# Side-chain replacements in a minibinder against uracil phosphoribosyltransferase

Target, uracil phosphoribosyltransferase from Streptococcus pyogenes serotype M5: MGKCQVISHPLIQHKLSILRRQTTSTKDFRELVNEIAMLMGYEVSRDLPLEDVDIQTPVSKTVQKQLAGKKLAIVPILRAGIGMVDGLLSLVPAAKVGHIGMYRNEETLEPVEYLVKLPEDINQRQIFLVDPMLATGGSAILAVDSLKKRGAANIKFVCLVAAPEGVKKLQEAHPDIDIFTAALDDHLNEHGYIVPGLGDAGDRLFGTK

Starting design, a minibinder of 76 residues: GEAERRALYNSLNPKQKELFSFLYDSAKRGTADVDRLYDIAKAADPGATLKLEFLKQLSARDLFEIFEQVLRYANQ

In silico complex, binder last:
């Protein structure tokens, strides 16, 4: 059974408070998302397996540790998830990056994959599925559906702010998924915004609207 | 900026360069021929899922930003 974990490290909380401010510029917003994503990645990766490796230091041969087993994939949910990629990739440069863009057709209510590009071996990878926001849960549910259709089994969802409603919906749809957030906020308002939230992460990252 | 975009462009194969150039030029004009974009993008990556009707809803600048990011990792 998957869990929802709040990663409450003081450095993450400090940076998140700055990120939330309406006065934070687009440039600073991008930099903070990148930094928080890297810190989140450090915490979320605690259970990655290790294996022995023979190495040569400037002093001697030795047996040390390296990441074992399955390779990592970072999969942003377009558009806002892109802001988290570089921070995570800096921790594990060998990770591959995919992209998922989904929406729900308002007339048919069917999910639509408008852009999907994933590593060919996605089914063999530990996946960090990322979006700064987990609001209603709709996009996350569809993205996990898309990954599971392609054989993915090891999915962690990583976000910066989440609403309890979105966490519940994602857990109900995909009870096997671990959810990691920097903050679990109070609720969704009437317009679907996370309260207190940080506004629209996509608009703040890209300077739109 | 510009240096990063040049480095990205130089790393691309010919079909990916065509996609990049099309998108870059479309963003400069402020308009995109999305039907042609779709064909160029599918030629650059036949295995990718892409929906023409949704692309029609995006501005030329948004299209460039999305595909520039996808192209950064296309040859990983």
């Amino acid at each position: 059974m998957g869990k929802c974990q709040v990663i409450s490290h003081p450095l993450i909380q400090h940076k998140l408070s700055i990120l939330r401010r309406q006065t934070t510029s687009t440039k600073d917003f991008r930099e903070l998302v990148n930094e928080i994503a890297m810190l989140m990645g450090y915490e979320v990766s605690r259970d990655l397996p290790l294996e022995d490796v023979d190495i040569q230091t400037p002093v001697s041969k030795t047996v040390q540790k390296q990441l074992a087993g399955k390779k990592l994939a970072i999969v942003p949910i377009l558009r806002a998830g892109i802001g988290m990629v570089d921070g995570l990739l800096s921790l594990v440069p060998a990770a591959k990056v995919g992209h998922i863009g989904m929406y729900r057709n308002e007339e048919t209510l069917e999910p639509v994959e408008y852009l999907v590009k994933l590593p060919e071996d996605i089914n063999q990878r530990q996946i960090f599925l990322v979006d700064p926001m987990l609001a209603t849960g709709g996009s996350a549910i569809l993205a996990v559906d898309s990954l599971k259709k392609r054989g993915a089994a090891n999915i962690k969802f990583v976000c910066l702010v989440a609403a309890p409603e979105g966490v519940k919906k994602l857990q109900e749809a995909h009870p096997d998924i671990d959810i990691f957030t920097a903050a679990l906020d109070d609720h969704l308002n009437e317009h679907g915004y996370i309260v207190p939230g940080l506004g629209d992460a996509g608009d703040r990252l890209f300077g739109t609207k | 900026g510009e240096a990063e975009r040049r480095a990205l462009y130089n790393s691309l194969n010919p079909k990916q360069k065509e996609l990049f150039s099309f998108l870059y030029d479309s963003a400069k004009r402020g308009t995109a021929d999305v039907d042609r974009l779709y064909d160029i993008a599918k030629a650059a990556d036949p295995g990718a899922t892409l929906k023409l009707e949704f692309l029609k809803q995006l501005s030329a600048r948004d299209l460039f930003e999305i595909f520039e990011q996808v192209l950064r990792y296309a040859n990983q």

The site has two adjoining parts. In one, a short binder strand, Thr49 to Lys51, pairs with a target strand through backbone hydrogen bonds to Tyr114 and Val116, with binder Phe54 lying against target Tyr103 and Tyr114 nearby. In the other, the binder's last helix covers a largely nonpolar target surface of Ile82, Val85, Leu89, Val97, His99 and Leu115. The target's Arg79, Asp86, Lys96 and Lys117 supply charges around the site.

All structures and outcomes here are computed predictions, and none has been tested by experiment. Each step is made on, and compared with, the working design, meaning the best variant so far.

Step 1. Thr49Glu/Lys51Phe/Gln69Ile gives a far poorer predicted binder, and the starting design stays. Binder Thr49 and Lys51 make the backbone pairing and together touch target Val112, Glu113, Tyr114 and Val116, while binder Gln69 meets target Ile82. The variant cannot be placed reliably on the target, so there are no new contacts to show which replacement does the harm.

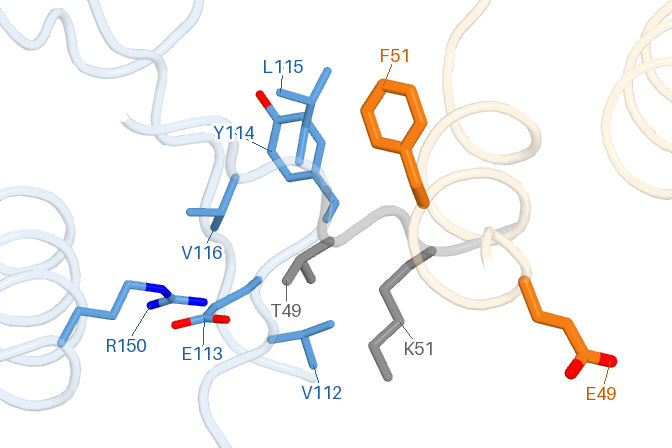
Thr49Glu/Lys51Phe laid onto the earlier design's pose near target Val112 to Val116 and Arg150, with old side chains in gray, new ones in orange and target residues in blue. Dashes in these pictures mark polar contacts in a single prediction; the text goes by what most predictions agree on, which may be fewer bonds.

Step 2. Asp45Asn/Gln69Phe/Gln76Glu is predicted to destabilize the complex and is not kept. Binder Phe69 reaches beyond target Ile82 to Pro76, Val85, Val97 and His99. However, the uncharged Asn45 gives up the salt bridge to target Lys117, Glu76 loses glutamine's hydrogen bond to the target Val97 backbone, and binder Leu50 comes away from target Leu115. These losses may outweigh the added packing, though the ring could itself be a poor fit.

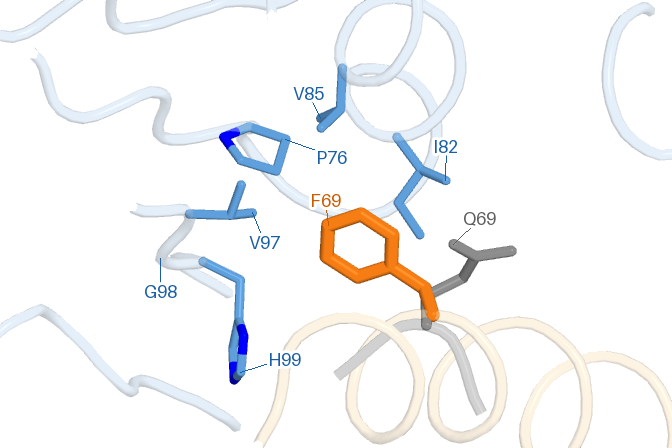
Gln69Phe among target Pro76, Ile82, Val85, Val97 and His99.

Step 3. Asp45Ser/Lys51Ile/Phe54Tyr is predicted to be strongly deleterious, leaving the working design unchanged. The replacements remove the charge that pairs with target Lys117, put a branched side chain on the strand opposite target Tyr114, and add a hydroxyl to the ring facing target Tyr103 and Tyr114. No dependable binding mode emerges, so the cause remains open.

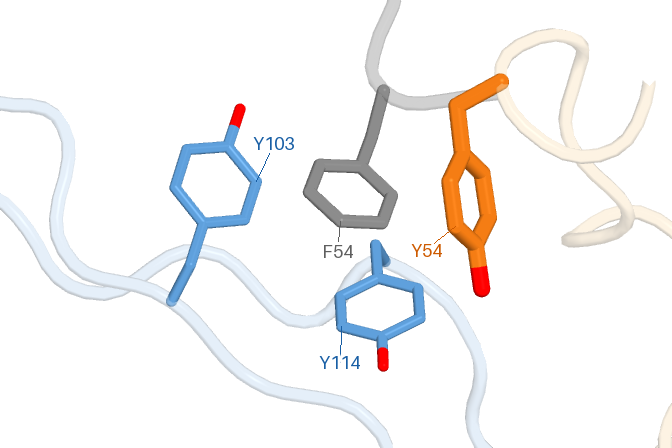
Phe54Tyr laid onto the earlier design's pose, with target Tyr103 and Tyr114.

Step 4. With Tyr73Ser, the design is a poorer predicted binder, so tyrosine stays. Binder Tyr73 lies across target Val85, Leu89, Val97 and His99 and hydrogen bonds to Asp86, whereas serine reaches only Val97. The likely cost is that so short a side chain leaves most of this nonpolar patch uncovered.

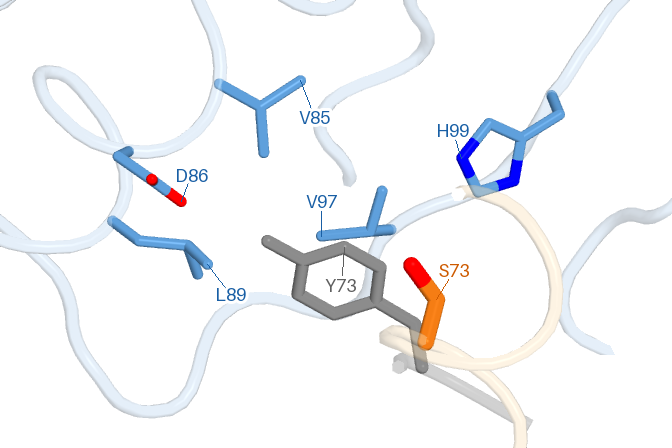
Tyr73Ser facing target Val85, Asp86, Leu89, Val97 and His99.

Step 5. Tyr73Phe is predicted to stabilize the complex greatly and enters the working design. The ring keeps its contacts with target Val85, Leu89, Val97 and His99. The hydroxyl's hydrogen bond to target Asp86 is gone, and binder Arg72 now forms a salt bridge with that carboxylate. In this background, a plain ring may sit more comfortably on the nonpolar patch, but the contacts alone do not establish why the gain is so large.

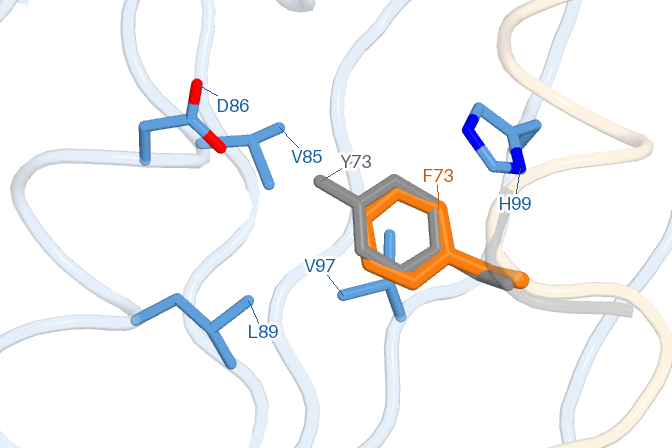
Tyr73Phe facing target Val85, Asp86, Leu89, Val97 and His99.

Step 6. Leu50Gly makes a much poorer predicted binder and is dropped. Leucine, in the middle of the binder strand, rests against target Leu115, while glycine holds no lasting contact. The binder shifts, parting its Thr49 from packing with target Val116 and its Phe73 from target His99. Glycine both removes the side chain and frees the backbone, so it plausibly loosens a strand that helps position the whole binder.

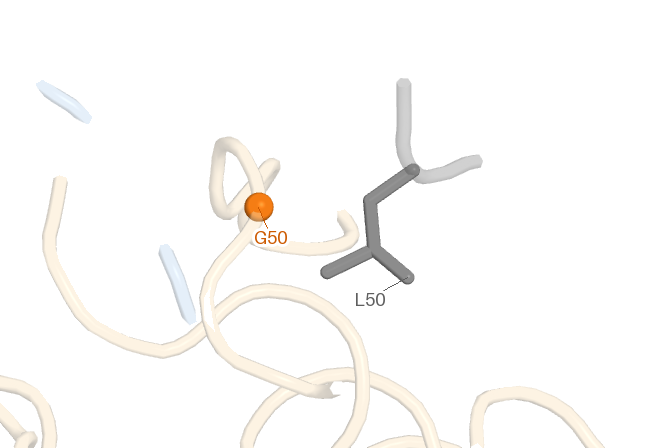
Leu50Gly, with the old binder laid onto the new pose and no target residue close enough to be drawn.

Step 7. Phe54Ala is predicted to be beneficial and is carried forward. Phenylalanine touches target Tyr103 and Tyr114, and alanine here touches only Tyr114. Its binder neighbors gain contacts, however: Leu55 and Leu58 with target Tyr114, and Gln57 with target Tyr103. Binder Thr49 loses its packing against target Val116. The bulky ring seems to hold this stretch of the binder away from the tyrosines, so that trimming it lets the surrounding residues settle in.

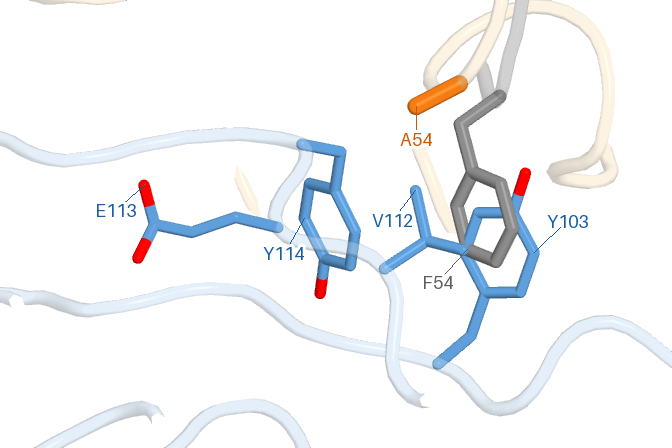
Phe54Ala beside target Tyr103, Val112, Glu113 and Tyr114.

Step 8. Lys51His/Gln69Thr/Arg72Tyr is predicted to destabilize the complex severely and is set aside. Binder His51 keeps the backbone bond to target Tyr114 and adds a hydrogen bond to Glu113, and the binder Ala54 backbone gains one to target Tyr103. The losses fall along the binder's last helix and tail. Thr69 still touches target Ile82 but lacks the hydrogen bond that Gln69 now makes to His99. Tyr72 cannot replace the salt bridge to target Asp86, and Gln76 lets go of target Lys96 and Val97. These losses may dominate, though no replacement is isolated.

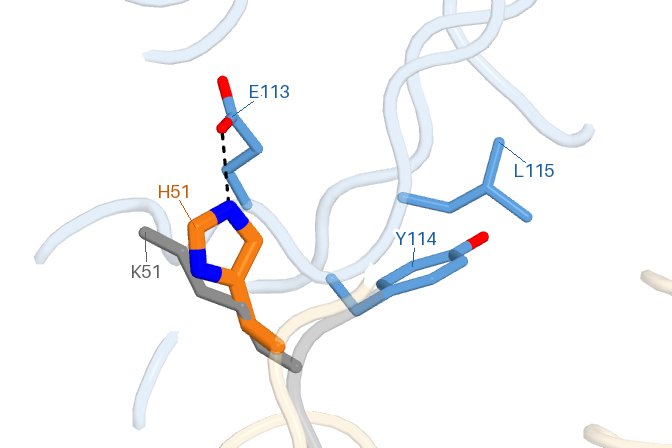
Lys51His alongside target Glu113, Tyr114 and Leu115.

Step 9. Leu58Trp yields a poorer predicted binder, and leucine is retained. Either side chain contacts target Tyr114. With tryptophan, binder Leu55 leaves target Tyr114, binder Gln57 leaves target Tyr103, and binder Glu65 loses a salt bridge to target Arg79, although Thr49 regains packing with target Val116. As at position 54, a large ring near the tyrosines appears to displace its neighbors.

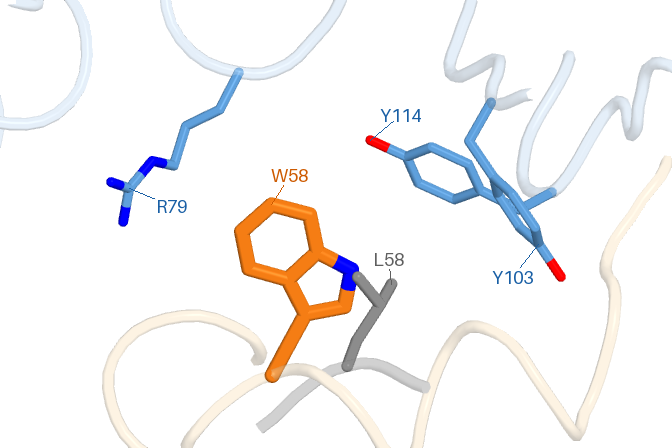
Leu58Trp with target Arg79, Tyr103 and Tyr114.

Step 10. Ala54Leu/Leu58Ala/Gln76Glu is predicted to be highly deleterious and is not adopted. In the working design, binder Ala54 and Leu58 both lean on target Tyr114, and Gln76 hydrogen bonds to the target Val97 backbone. The variant has no trustworthy placement. Renewed crowding at 54 would agree with step 7, and a lost bond at 76 with step 2, but both are conjecture.

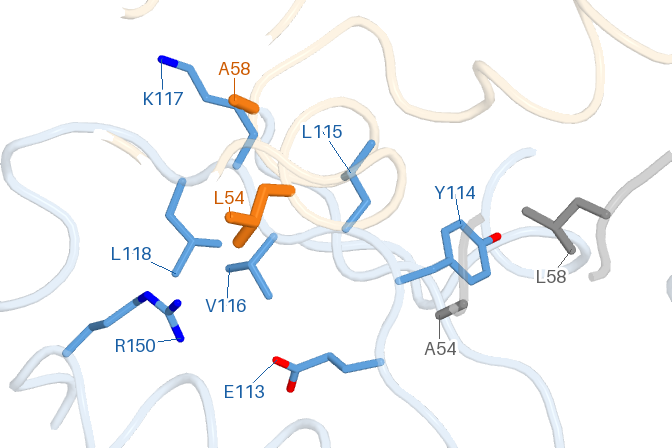
Ala54Leu/Leu58Ala laid onto the earlier design's pose, with target Glu113 to Leu118 and Arg150.

Step 11. Gln57Asp is predicted to be neutral, so the working design keeps glutamine. Aspartate preserves the contact with target Tyr103 and adds a hydrogen bond to it. That bond may only repay the cost of drawing a carboxylate partly out of water.

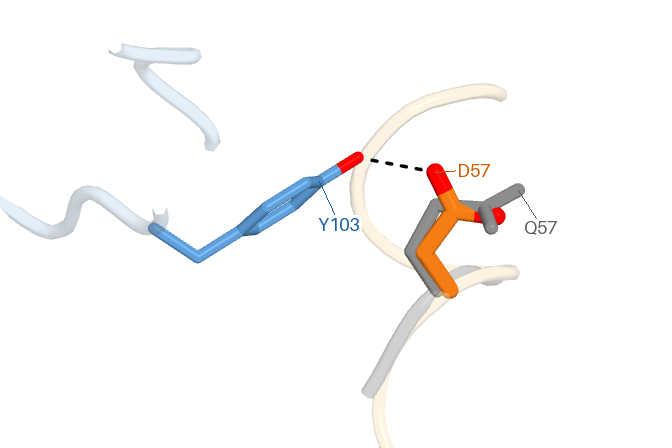
Gln57Asp next to target Tyr103.

Step 12. Ala48Ile/Thr49Glu/Glu65Ile produces a better predicted binder, which becomes the working design. Binder Ile48 reaches target Leu115 as well as the Lys117 that alanine touches. Glu49 keeps the backbone bond to target Val116, packs against that residue, and turns threonine's hydrogen bond with target Arg150 into a salt bridge. Ile65 trades the salt bridge with target Arg79 for contact with Phe206. Added nonpolar burial is a plausible source of the gain, but this step cannot divide the credit.

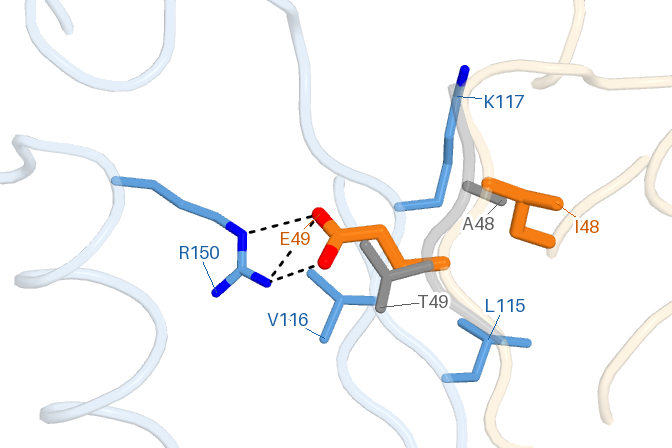
Ala48Ile/Thr49Glu near target Leu115, Val116, Lys117 and Arg150.

Step 13. Asp45Gly/Gly47Leu/Leu50Met leaves the predicted stability of the complex about the same and is not carried forward. Binder Gly45 loses the salt bridge to target Lys117, while Leu47 lies against target Lys117 and Glu120, where glycine offered little contact. Met50 only grazes target Tyr114 and Leu115. Gains and losses may cancel. Read with step 6, this suggests that position 50 needs a strand-supporting residue more than it needs leucine's exact contact.

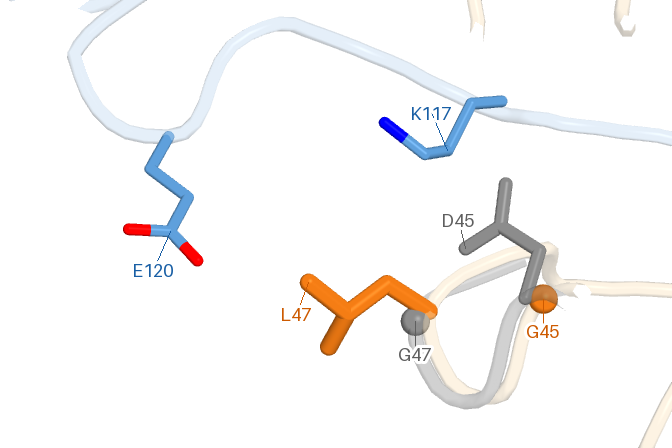
Asp45Gly/Gly47Leu near target Lys117 and Glu120.

Step 14. For Glu49Phe/Ile66Trp/Gln76Phe, the prediction is a large destabilization, and the working design stands. Binder Phe49 keeps the strand pairing and touches target Glu113 and Val116, but has no charge for Arg150. Trp66 adds target Arg79 to isoleucine's contacts with Leu78 and Tyr114. Phe76 merely brushes target Ala95 and Lys96 and loses the bond to the Val97 backbone. Elsewhere, binder Lys51 gains contact with target Val112, and Gln69 loses its hydrogen bond to target His99. The lost bonds at 69 and 76 echo step 8, although crowding by tryptophan could also contribute.

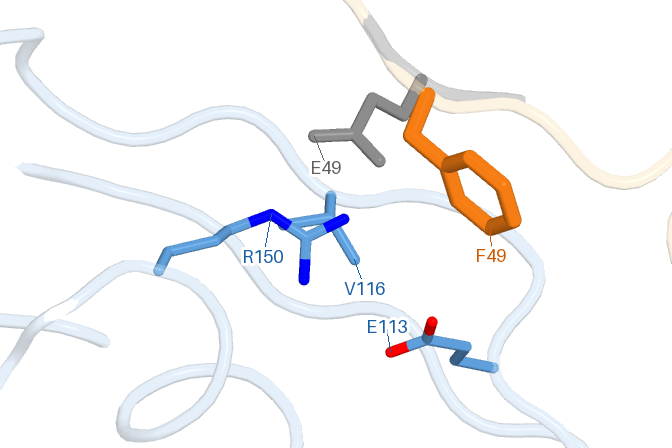
Glu49Phe with target Glu113, Val116 and Arg150.

Step 15. Phe73Tyr is predicted to be neutral, and phenylalanine remains. Tyrosine keeps target Leu89, Val97 and His99 but not Val85, and the salt bridge from binder Arg72 to target Asp86 disappears. Reversing step 5 thus costs little here, which the contacts do not explain. The advantage of phenylalanine apparently depends on the rest of the binder, and the Arg72 salt bridge looks dispensable in this setting.

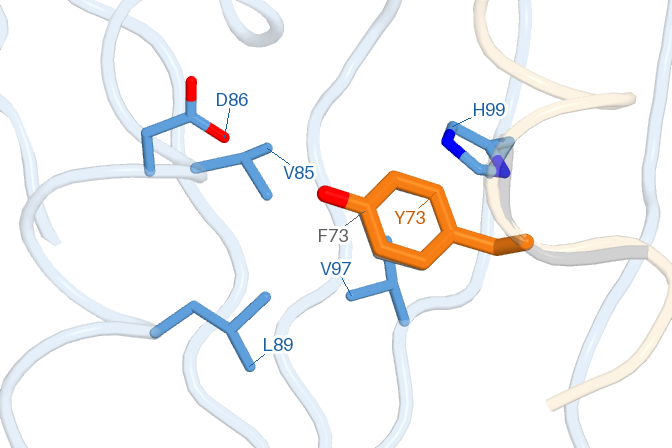
Phe73Tyr facing target Val85, Asp86, Leu89, Val97 and His99.

Step 16. Glu49Thr gives a comparable predicted binder, so glutamate stays. Threonine retains the backbone bond and packing with target Val116 and loses the salt bridge to Arg150. That charge pair therefore seems to add little, which points to Ile48, Ile65 or both as the source of the gain in step 12.

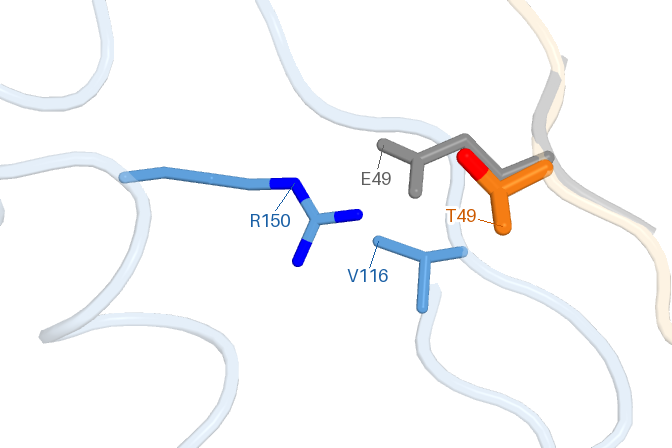
Glu49Thr with target Val116 and Arg150.

The best design overall is the one from step 12. It differs from the start by Ala48Ile/Thr49Glu/Phe54Ala/Glu65Ile/Tyr73Phe and is a far better predicted binder, with a confidently modelled interface.

Final sequence: GEAERRALYNSLNPKQKELFSFLYDSAKRGTADVDRLYDIAKAADPGIELKLEALKQLSARDLFIIFEQVLRFANQ

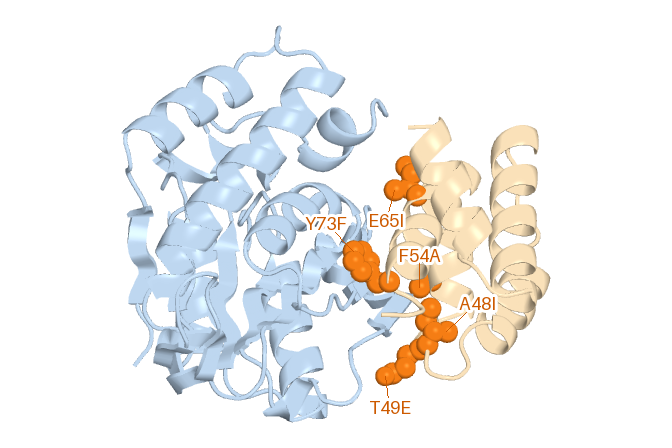
The whole final complex, with the target in pale blue, the binder in pale orange and the side chains that differ from the start as orange spheres.

The predictions favor a binder that pairs a short strand with target Tyr114 and Val116 and lays a helix over the adjoining nonpolar surface. On the binder strand, position 49 takes threonine or glutamate about equally. Position 50 suits leucine and tolerates methionine in one combination, but glycine should be avoided. Isoleucines at 48 and 65, reaching target Leu115 and Phe206 respectively, are favored as a pair. Binder Ile66, Phe67 and Val70 provide further nonpolar contact and Asp62 pairs with target Arg79, though none is tested alone.

Binder position 73 favors an aromatic ring over target Val85, Leu89, Val97 and His99, with phenylalanine matching or beating tyrosine and serine falling short. Near target Tyr103 and Tyr114, smaller side chains do better: alanine over phenylalanine at 54, and leucine over tryptophan at 58.

Among the binder's polar residues, it is prudent to keep Lys51 on the strand, Gln69 against target His99 and Gln76 against the target Val97 backbone. Every variant that replaces one is a poorer predicted binder, although always with other replacements present. An extra hydrogen bond to target Tyr103 or a salt bridge to Arg150 brings no clear predicted gain, so nonpolar packing that leaves neighboring residues room to reach the target appears the better priority.